# Substitutions in a minibinder against acylphosphatase

The target was an acylphosphatase from Bacillaceae.

Target sequence: MPRYDITVTGRVQGVGFRYFAQLEAKQRELTGWVKNEDDGSVRMEAEGKEEALNNFIRALAQARYPAEVDDIIPLTIESVETESDFRIIH

Starting binder sequence: SLTDYFSKEELQEMKDRVAEDMEYAKREFEKGMKDPNSKLSKAELEQLYKDFMFLLSTLSNQAQDAINE

Folding the sequences together gives this model.
């Protein structure tokens, strides 16, 4: 299954965005992780069916106020295939 | 229901991490209030902070309600 490295910029830290991403990923049976970066962005890796990944990215772009997404930058990366959950990490 | 997607352990972790987010939001608010070059007025910063805290407390309450199910 495809895996994406995703960087999200904007007002996305301290606004529950990681938990929104975690819920959206779990609902779509995606595996991977999400974390805050020191530069204020949110970084994640997500793996699953391509259509579910595309729908996940669209959902991230529609994050509700007070979150505000400026850019989402996905890159295809090598799959891991051994993960069973989607976790918030540090 | 959140229990369809999160274990009770994950829900408790969510509450702990929301408290961390509340501290982050407070620090960002204080930085913005002291920034003479801020693009937001003080009133806008205060409203944004209140909206952050409302969202975060709502998430914490939802997680707690799900734990109690």
């Amino acid at each position: 299954m495809p895996r994406y490295d995703i960087t999200v910029t904007g007002r996305v830290q301290g606004v529950g965005f990681r938990y929104f991403a975690q819920l959206e990923a779990k609902q779509r049976e995606l595996t991977g992780w999400v974390k805050n970066e020191d530069d204020g962005s949110v970084r994640m890796e997500a793996e699953g069916k391509e259509e579910a990944l595309n729908n996940f990215i669209r959902a991230l772009a529609q994050a509700r106020y007070p979150a505000e997404v400026d850019d989402i930058i996905p890159l295809t990366i090598e799959s891991v295939e051994t993960e069973s959950d989607f976790r918030i990490i540090h | 229901s959140l229990t369809d997607y999160f274990s009770k352990e994950e829900l408790q972790e969510m509450k702990d991490r929301v408290a961390e987010d509340m501290e982050y939001a407070k620090r960002e608010f204080e930085k913005g209030m002291k920034d003479p070059n801020s693009k937001l007025s003080k009133a806008e910063l205060e409203q944004l902070y209140k909206d952050f805290m409302f969202l975060l407390s709502t998430l914490s309450n939802q997680a707690q309600d799900a734990i109690n199910e």

All structures and binding effects described here were predicted by computer, and none was measured in a laboratory.

## Phe6 to Asp

Changing the binder's Phe6 to Asp caused a large loss of predicted affinity. From its loop, the phenylalanine had rested against the target's Gln22, Leu23 and Lys26, whereas the candidate had no reliable bound pose. A short, charged side chain probably could not cover that partly greasy patch.

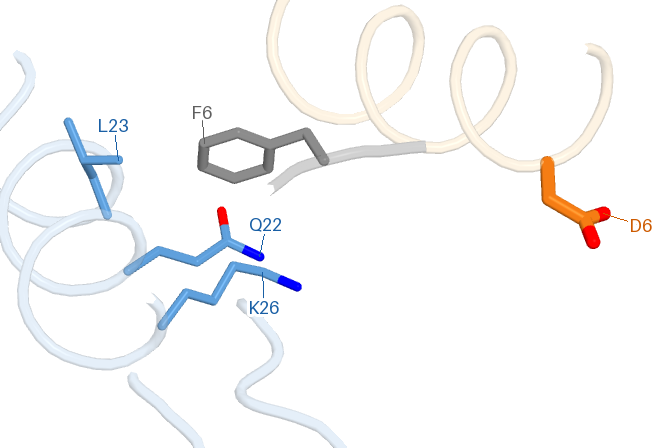
Phe6 to Asp, overlaid on the earlier pose, with the old side chain gray, the new one orange and target residues Gln22, Leu23 and Lys26 blue. Throughout, dashed lines are the polar contacts of just the one model drawn; the text follows the consensus of the predictions, so the two can differ.

## Glu20 to Pro

With Glu20 changed to Pro, the modelled hold on the target was looser than the starting design's. The glutamate had only grazed the target's His90, yet the candidate could not be placed with confidence. Proline lacks a backbone NH for hydrogen bonding, so it may have distorted the binder's first helix here.

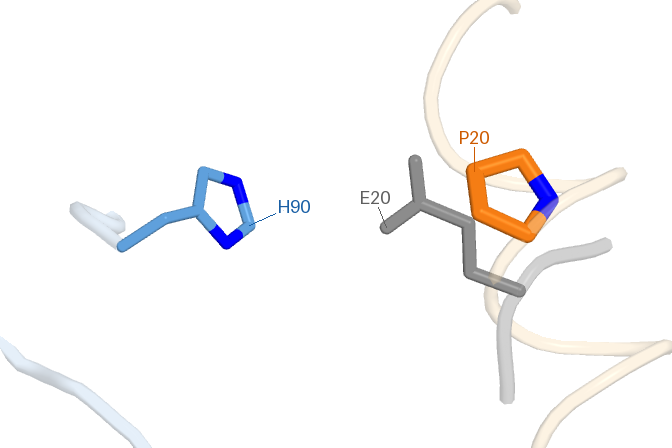
Glu20 to Pro beside the target's His90.

## Leu55 to Arg

The Leu55 to Arg candidate was predicted to be a much weaker binder than the start. Leucine, on the second helix, had lain against the target's Val15 and Pro66. No convincing complex emerged with arginine, whose length and charge likely suited those nonpolar neighbours poorly.

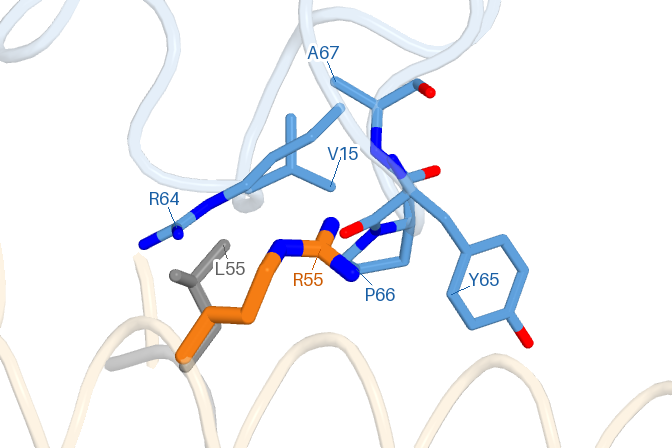
Leu55 to Arg, overlaid on the earlier pose, near the target's Val15, Arg64, Tyr65 and Pro66.

## Leu56 to Tyr

When Leu56 was changed to Tyr, computed affinity fell. This second-helix leucine had touched the target's Val15, and the candidate's placement was uncertain. The larger, rigid ring may not have fitted the same space.

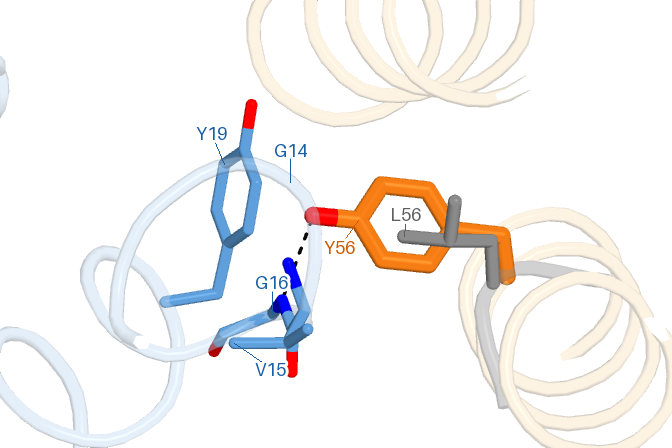
Leu56 to Tyr with the target's Gly14, Val15, Gly16 and Tyr19.

## Tyr5 to Trp

Tyr5 to Trp left predicted affinity about level, so tyrosine stayed. Both loop residues lay against the target's Leu23, Lys26 and Gln27, with a backbone hydrogen bond to Lys26. Either broad aromatic face seemed able to cover this surface.

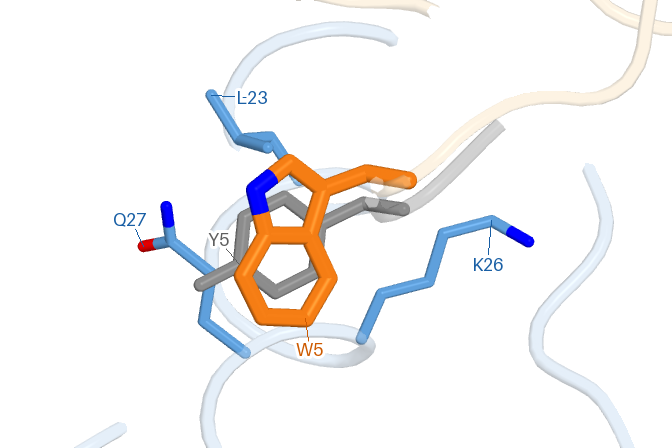
Tyr5 to Trp with the target's Leu23, Lys26 and Gln27.

## Asp51 to Met

Compared with the start, Asp51 to Met loosened the predicted grip. On the second helix, aspartate had both touched and hydrogen-bonded to the target's Tyr65. Methionine kept the contact without the bond, and the binder's Leu48 lost touch with the target's Arg11. A nonpolar side chain apparently could not make up for those losses.

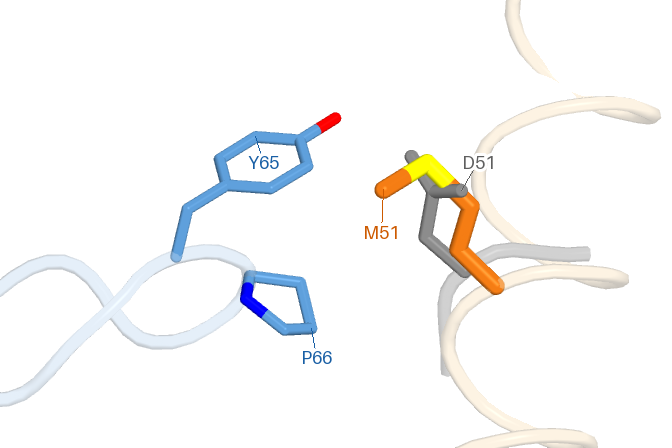
Asp51 to Met beside the target's Tyr65 and Pro66.

## Asp21 to Asn

Asp21 to Asn made a far weaker binder in the predictions. The first-helix aspartate had sat against the target's Gly14 and formed a salt bridge with its Arg18, while asparagine gave no dependable pose. The two side chains are nearly the same shape, which suggests that the negative charge mattered.

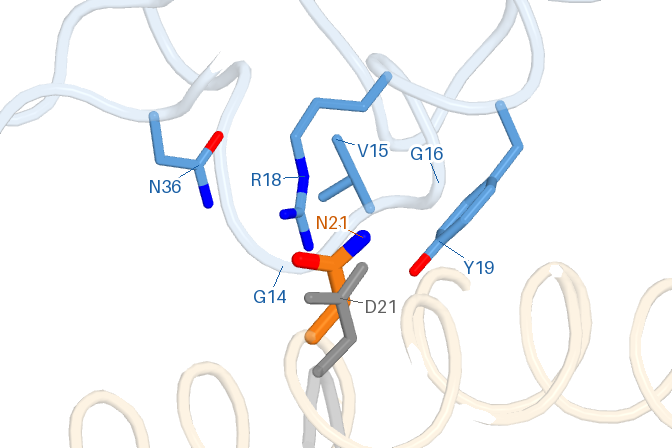
Asp21 to Asn, overlaid on the earlier pose, among target residues including Gly14, Gly16 and Arg18.

## Phe6 to Ile

With Phe6 changed to Ile, expected affinity dropped sharply. The ring that had met the target's Gln22, Leu23 and Lys26 was gone, and no trustworthy complex was found. Isoleucine is hydrophobic too, so greasiness alone seemed insufficient without phenylalanine's reach and flat face.

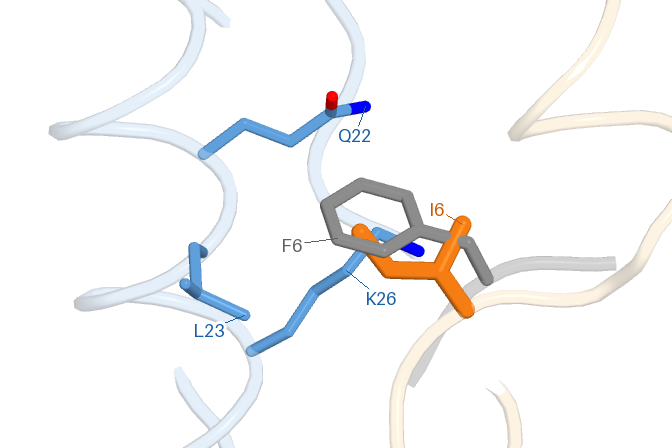
Phe6 to Ile with the target's Gln22, Leu23 and Lys26.

## Glu13 to Arg

Glu13 to Arg brought a loss of predicted affinity. This first-helix glutamate had no consistent target contact, and the candidate's pose was unresolved, so the contacts did not explain the result. Repulsion from the target's nearby Arg87 is one possibility.

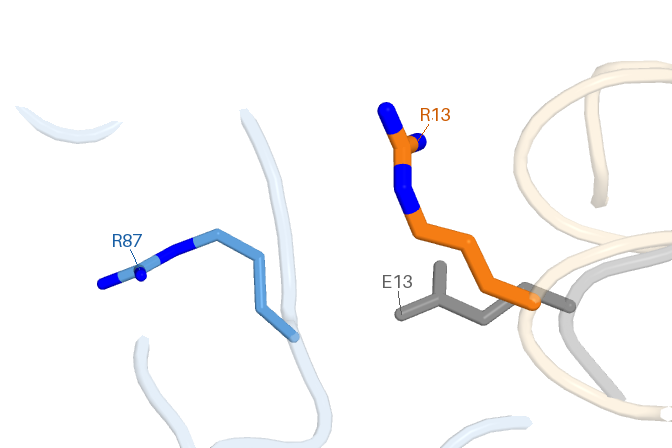
Glu13 to Arg near the target's Arg87.

## Phe6 to Tyr

The Phe6 to Tyr candidate had a looser modelled hold than the start. It added only a hydroxyl to the ring that had rested on the target's Gln22, Leu23 and Lys26, but it could not be positioned reliably. The penalty was smaller than with Asp or Ile, suggesting that the ring helped while its polar tip fitted poorly.

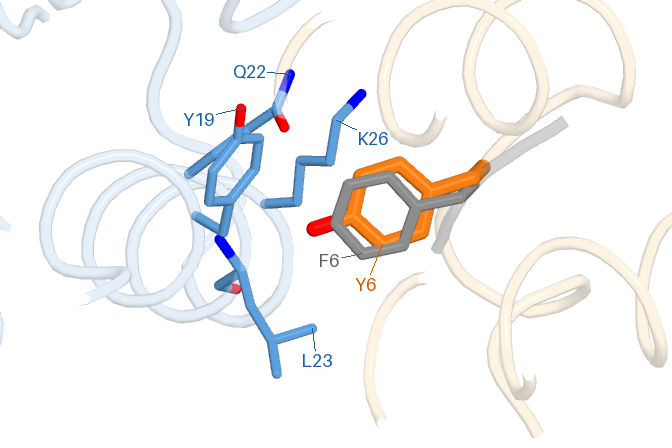
Phe6 to Tyr with the target's Tyr19, Gln22, Leu23 and Lys26.

## Val18 to Ile

The Val18 to Ile candidate was about equal to the start in predicted binding and was not kept. Valine, on the first helix, had only brushed the target's Tyr19. Isoleucine settled against that residue, and a backbone hydrogen bond to it appeared, but the added contacts brought no evident benefit.

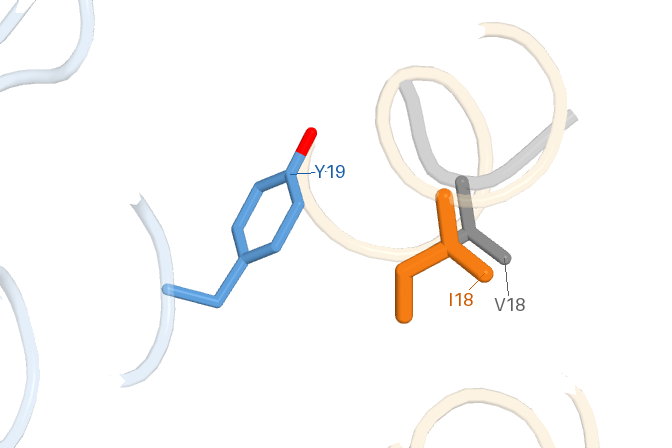
Val18 to Ile beside the target's Tyr19.

## Tyr5 to Gln

Once Tyr5 was changed to Gln, computed affinity fell steeply. Tyrosine had spanned the target's Leu23, Lys26 and Gln27, whereas glutamine yielded no credible pose. Since tryptophan had been tolerated, the missing aromatic surface was the likely cause.

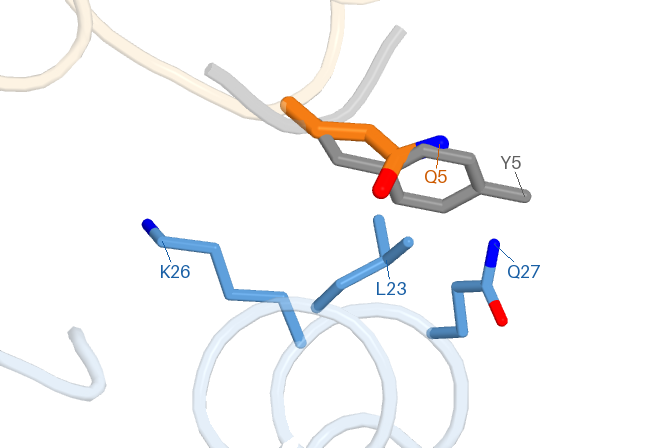
Tyr5 to Gln with the target's Leu23, Lys26 and Gln27.

## Met14 to Val

Met14 to Val produced a large gain in predicted affinity, and this candidate replaced the start as the best design so far. Both side chains reached from the first helix to the target's Tyr19, but the binder's Phe52 now also met the target's Gly14. The compact valine may have let the binder seat more closely than the long methionine had.

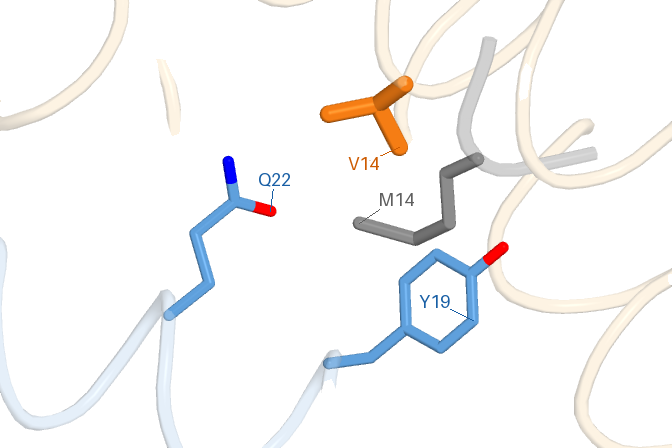
Met14 to Val with the target's Tyr19 and Gln22.

## Glu10 to Lys

Against the Val14 design, Glu10 to Lys left the predicted hold much looser. The first-helix glutamate had formed a salt bridge with the target's Lys26, although it also lay near the target's negatively charged Asp85. With lysine, the pose became uncertain. Turning the attraction to Lys26 into repulsion probably outweighed any relief near Asp85.

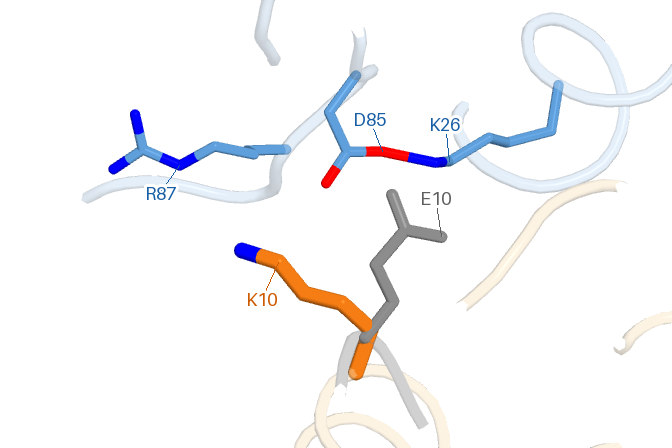
Glu10 to Lys with the target's Lys26, Asp85 and Arg87.

## Leu56 to Ile

The Leu56 to Ile candidate was predicted to bind far more weakly than the best design so far. In that design, leucine had no persistent target contact, while isoleucine reached the target's Tyr19, so the contacts did not account for the drop. Branching next to the backbone may have disturbed the second helix or its seating.

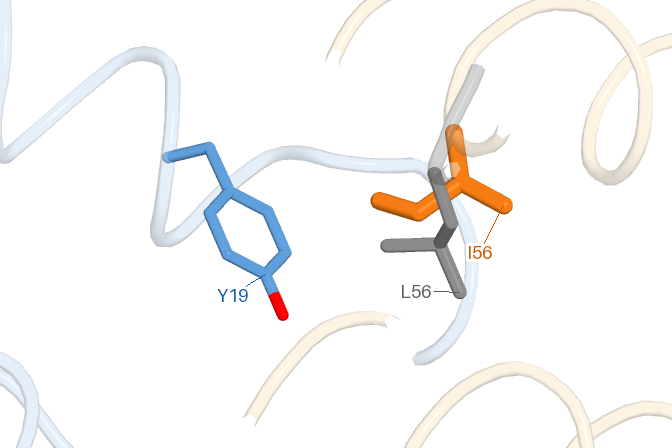
Leu56 to Ile beside the target's Tyr19.

## Val18 to Pro

When the binder carried Val18 to Pro, expected affinity fell below that of the Val14 design. Neither residue consistently touched the target, though the binder's Leu55 gained contact with the target's Val15. Strain from a proline within the first helix is a plausible explanation.

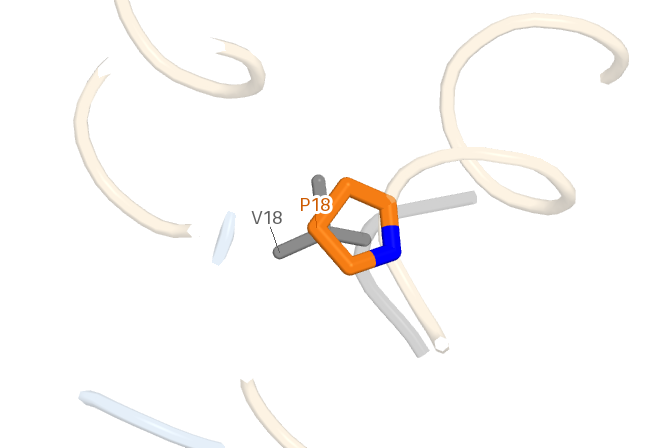
Val18 to Pro, with the earlier binder overlaid on the new pose and no target residue close enough to draw.

## Leu55 to His

Leu55 to His gave a gain in predicted affinity and was carried forward alongside Val14. In the preceding best design, leucine had only skimmed the target's Val15. Histidine hydrogen-bonded to that residue's backbone and leaned on the target's Pro66. Unlike the long, charged arginine, its compact ring apparently offered a polar group at the right distance while still fitting against proline.

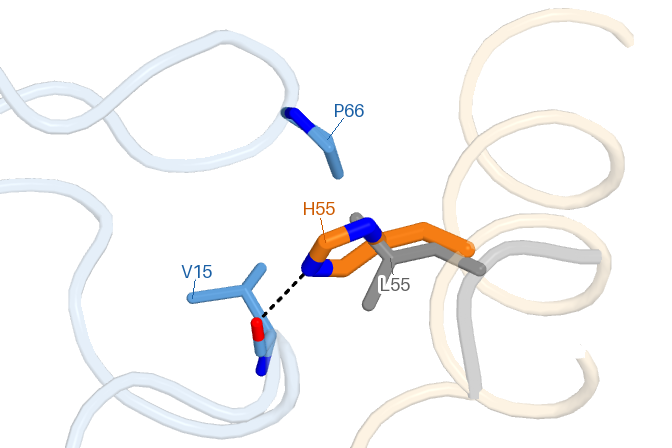
Leu55 to His near the target's Val15 and Pro66, with the earlier binder overlaid on the new pose.

## Arg17 to Val

Judged against the design with Val14 and His55, Arg17 to Val firmed the modelled hold and was kept. The first-helix arginine had touched the target's Ile88 and Arg18, bringing two positive charges together. Valine retained only the Ile88 contact. Removing the repulsion probably outweighed the loss of a salt bridge that the preceding design had made between the binder's Glu13 and the target's Arg87.

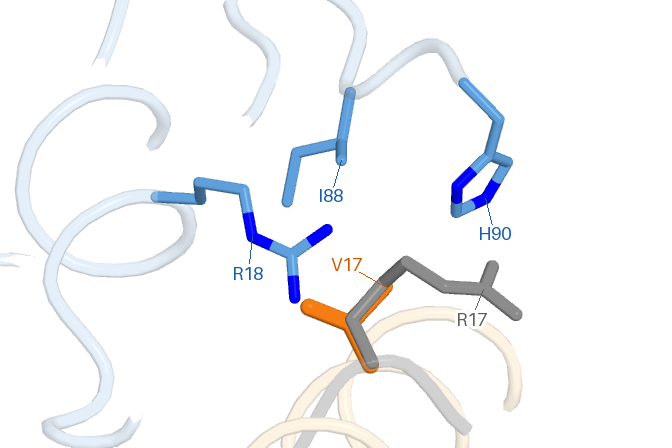
Arg17 to Val with the target's Arg18, Ile88 and His90.

## The resulting design

The best design overall combined Met14 to Val, Leu55 to His and Arg17 to Val. Its complex was modelled with confidence, and its predicted binding was far stronger than the start's.

Final binder sequence: SLTDYFSKEELQEVKDVVAEDMEYAKREFEKGMKDPNSKLSKAELEQLYKDFMFHLSTLSNQAQDAINE

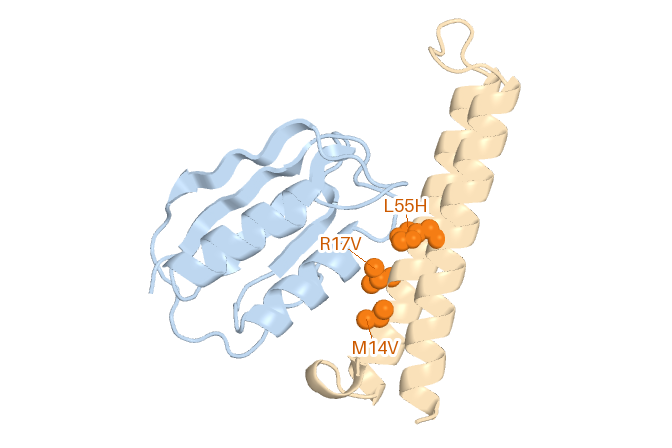
The whole final complex, with the target pale blue, the binder pale orange and the side chains that differ from the start as orange spheres.

## What this target wants from a binder

The predictions favored aromatic residues in the binder's loop, over the target's Leu23 and Lys26. Position 5 accepted Tyr or Trp, while position 6 preferred Phe to every alternative tried.

Along the first helix, they favored negative charge at Glu10 and Asp21, facing the target's Lys26 and Arg18, and compact nonpolar valines at positions 14 and 17, against its Tyr19 and Ile88.

On the second helix, they favored side chains that both fitted and hydrogen-bonded: Asp51 at the target's Tyr65, and His55 at its Val15 and Pro66. Position 56 preferred Leu to Tyr or Ile. The binder's Tyr24, Leu48 and Phe52 also lined the interface but were never varied.

The predictions argued against prolines in the first helix, arginine at positions 13, 17 or 55, and removing the charges at positions 10 and 21. Even close chemical relatives called for caution, as Asp21 to Asn and Leu56 to Ile both carried large predicted penalties.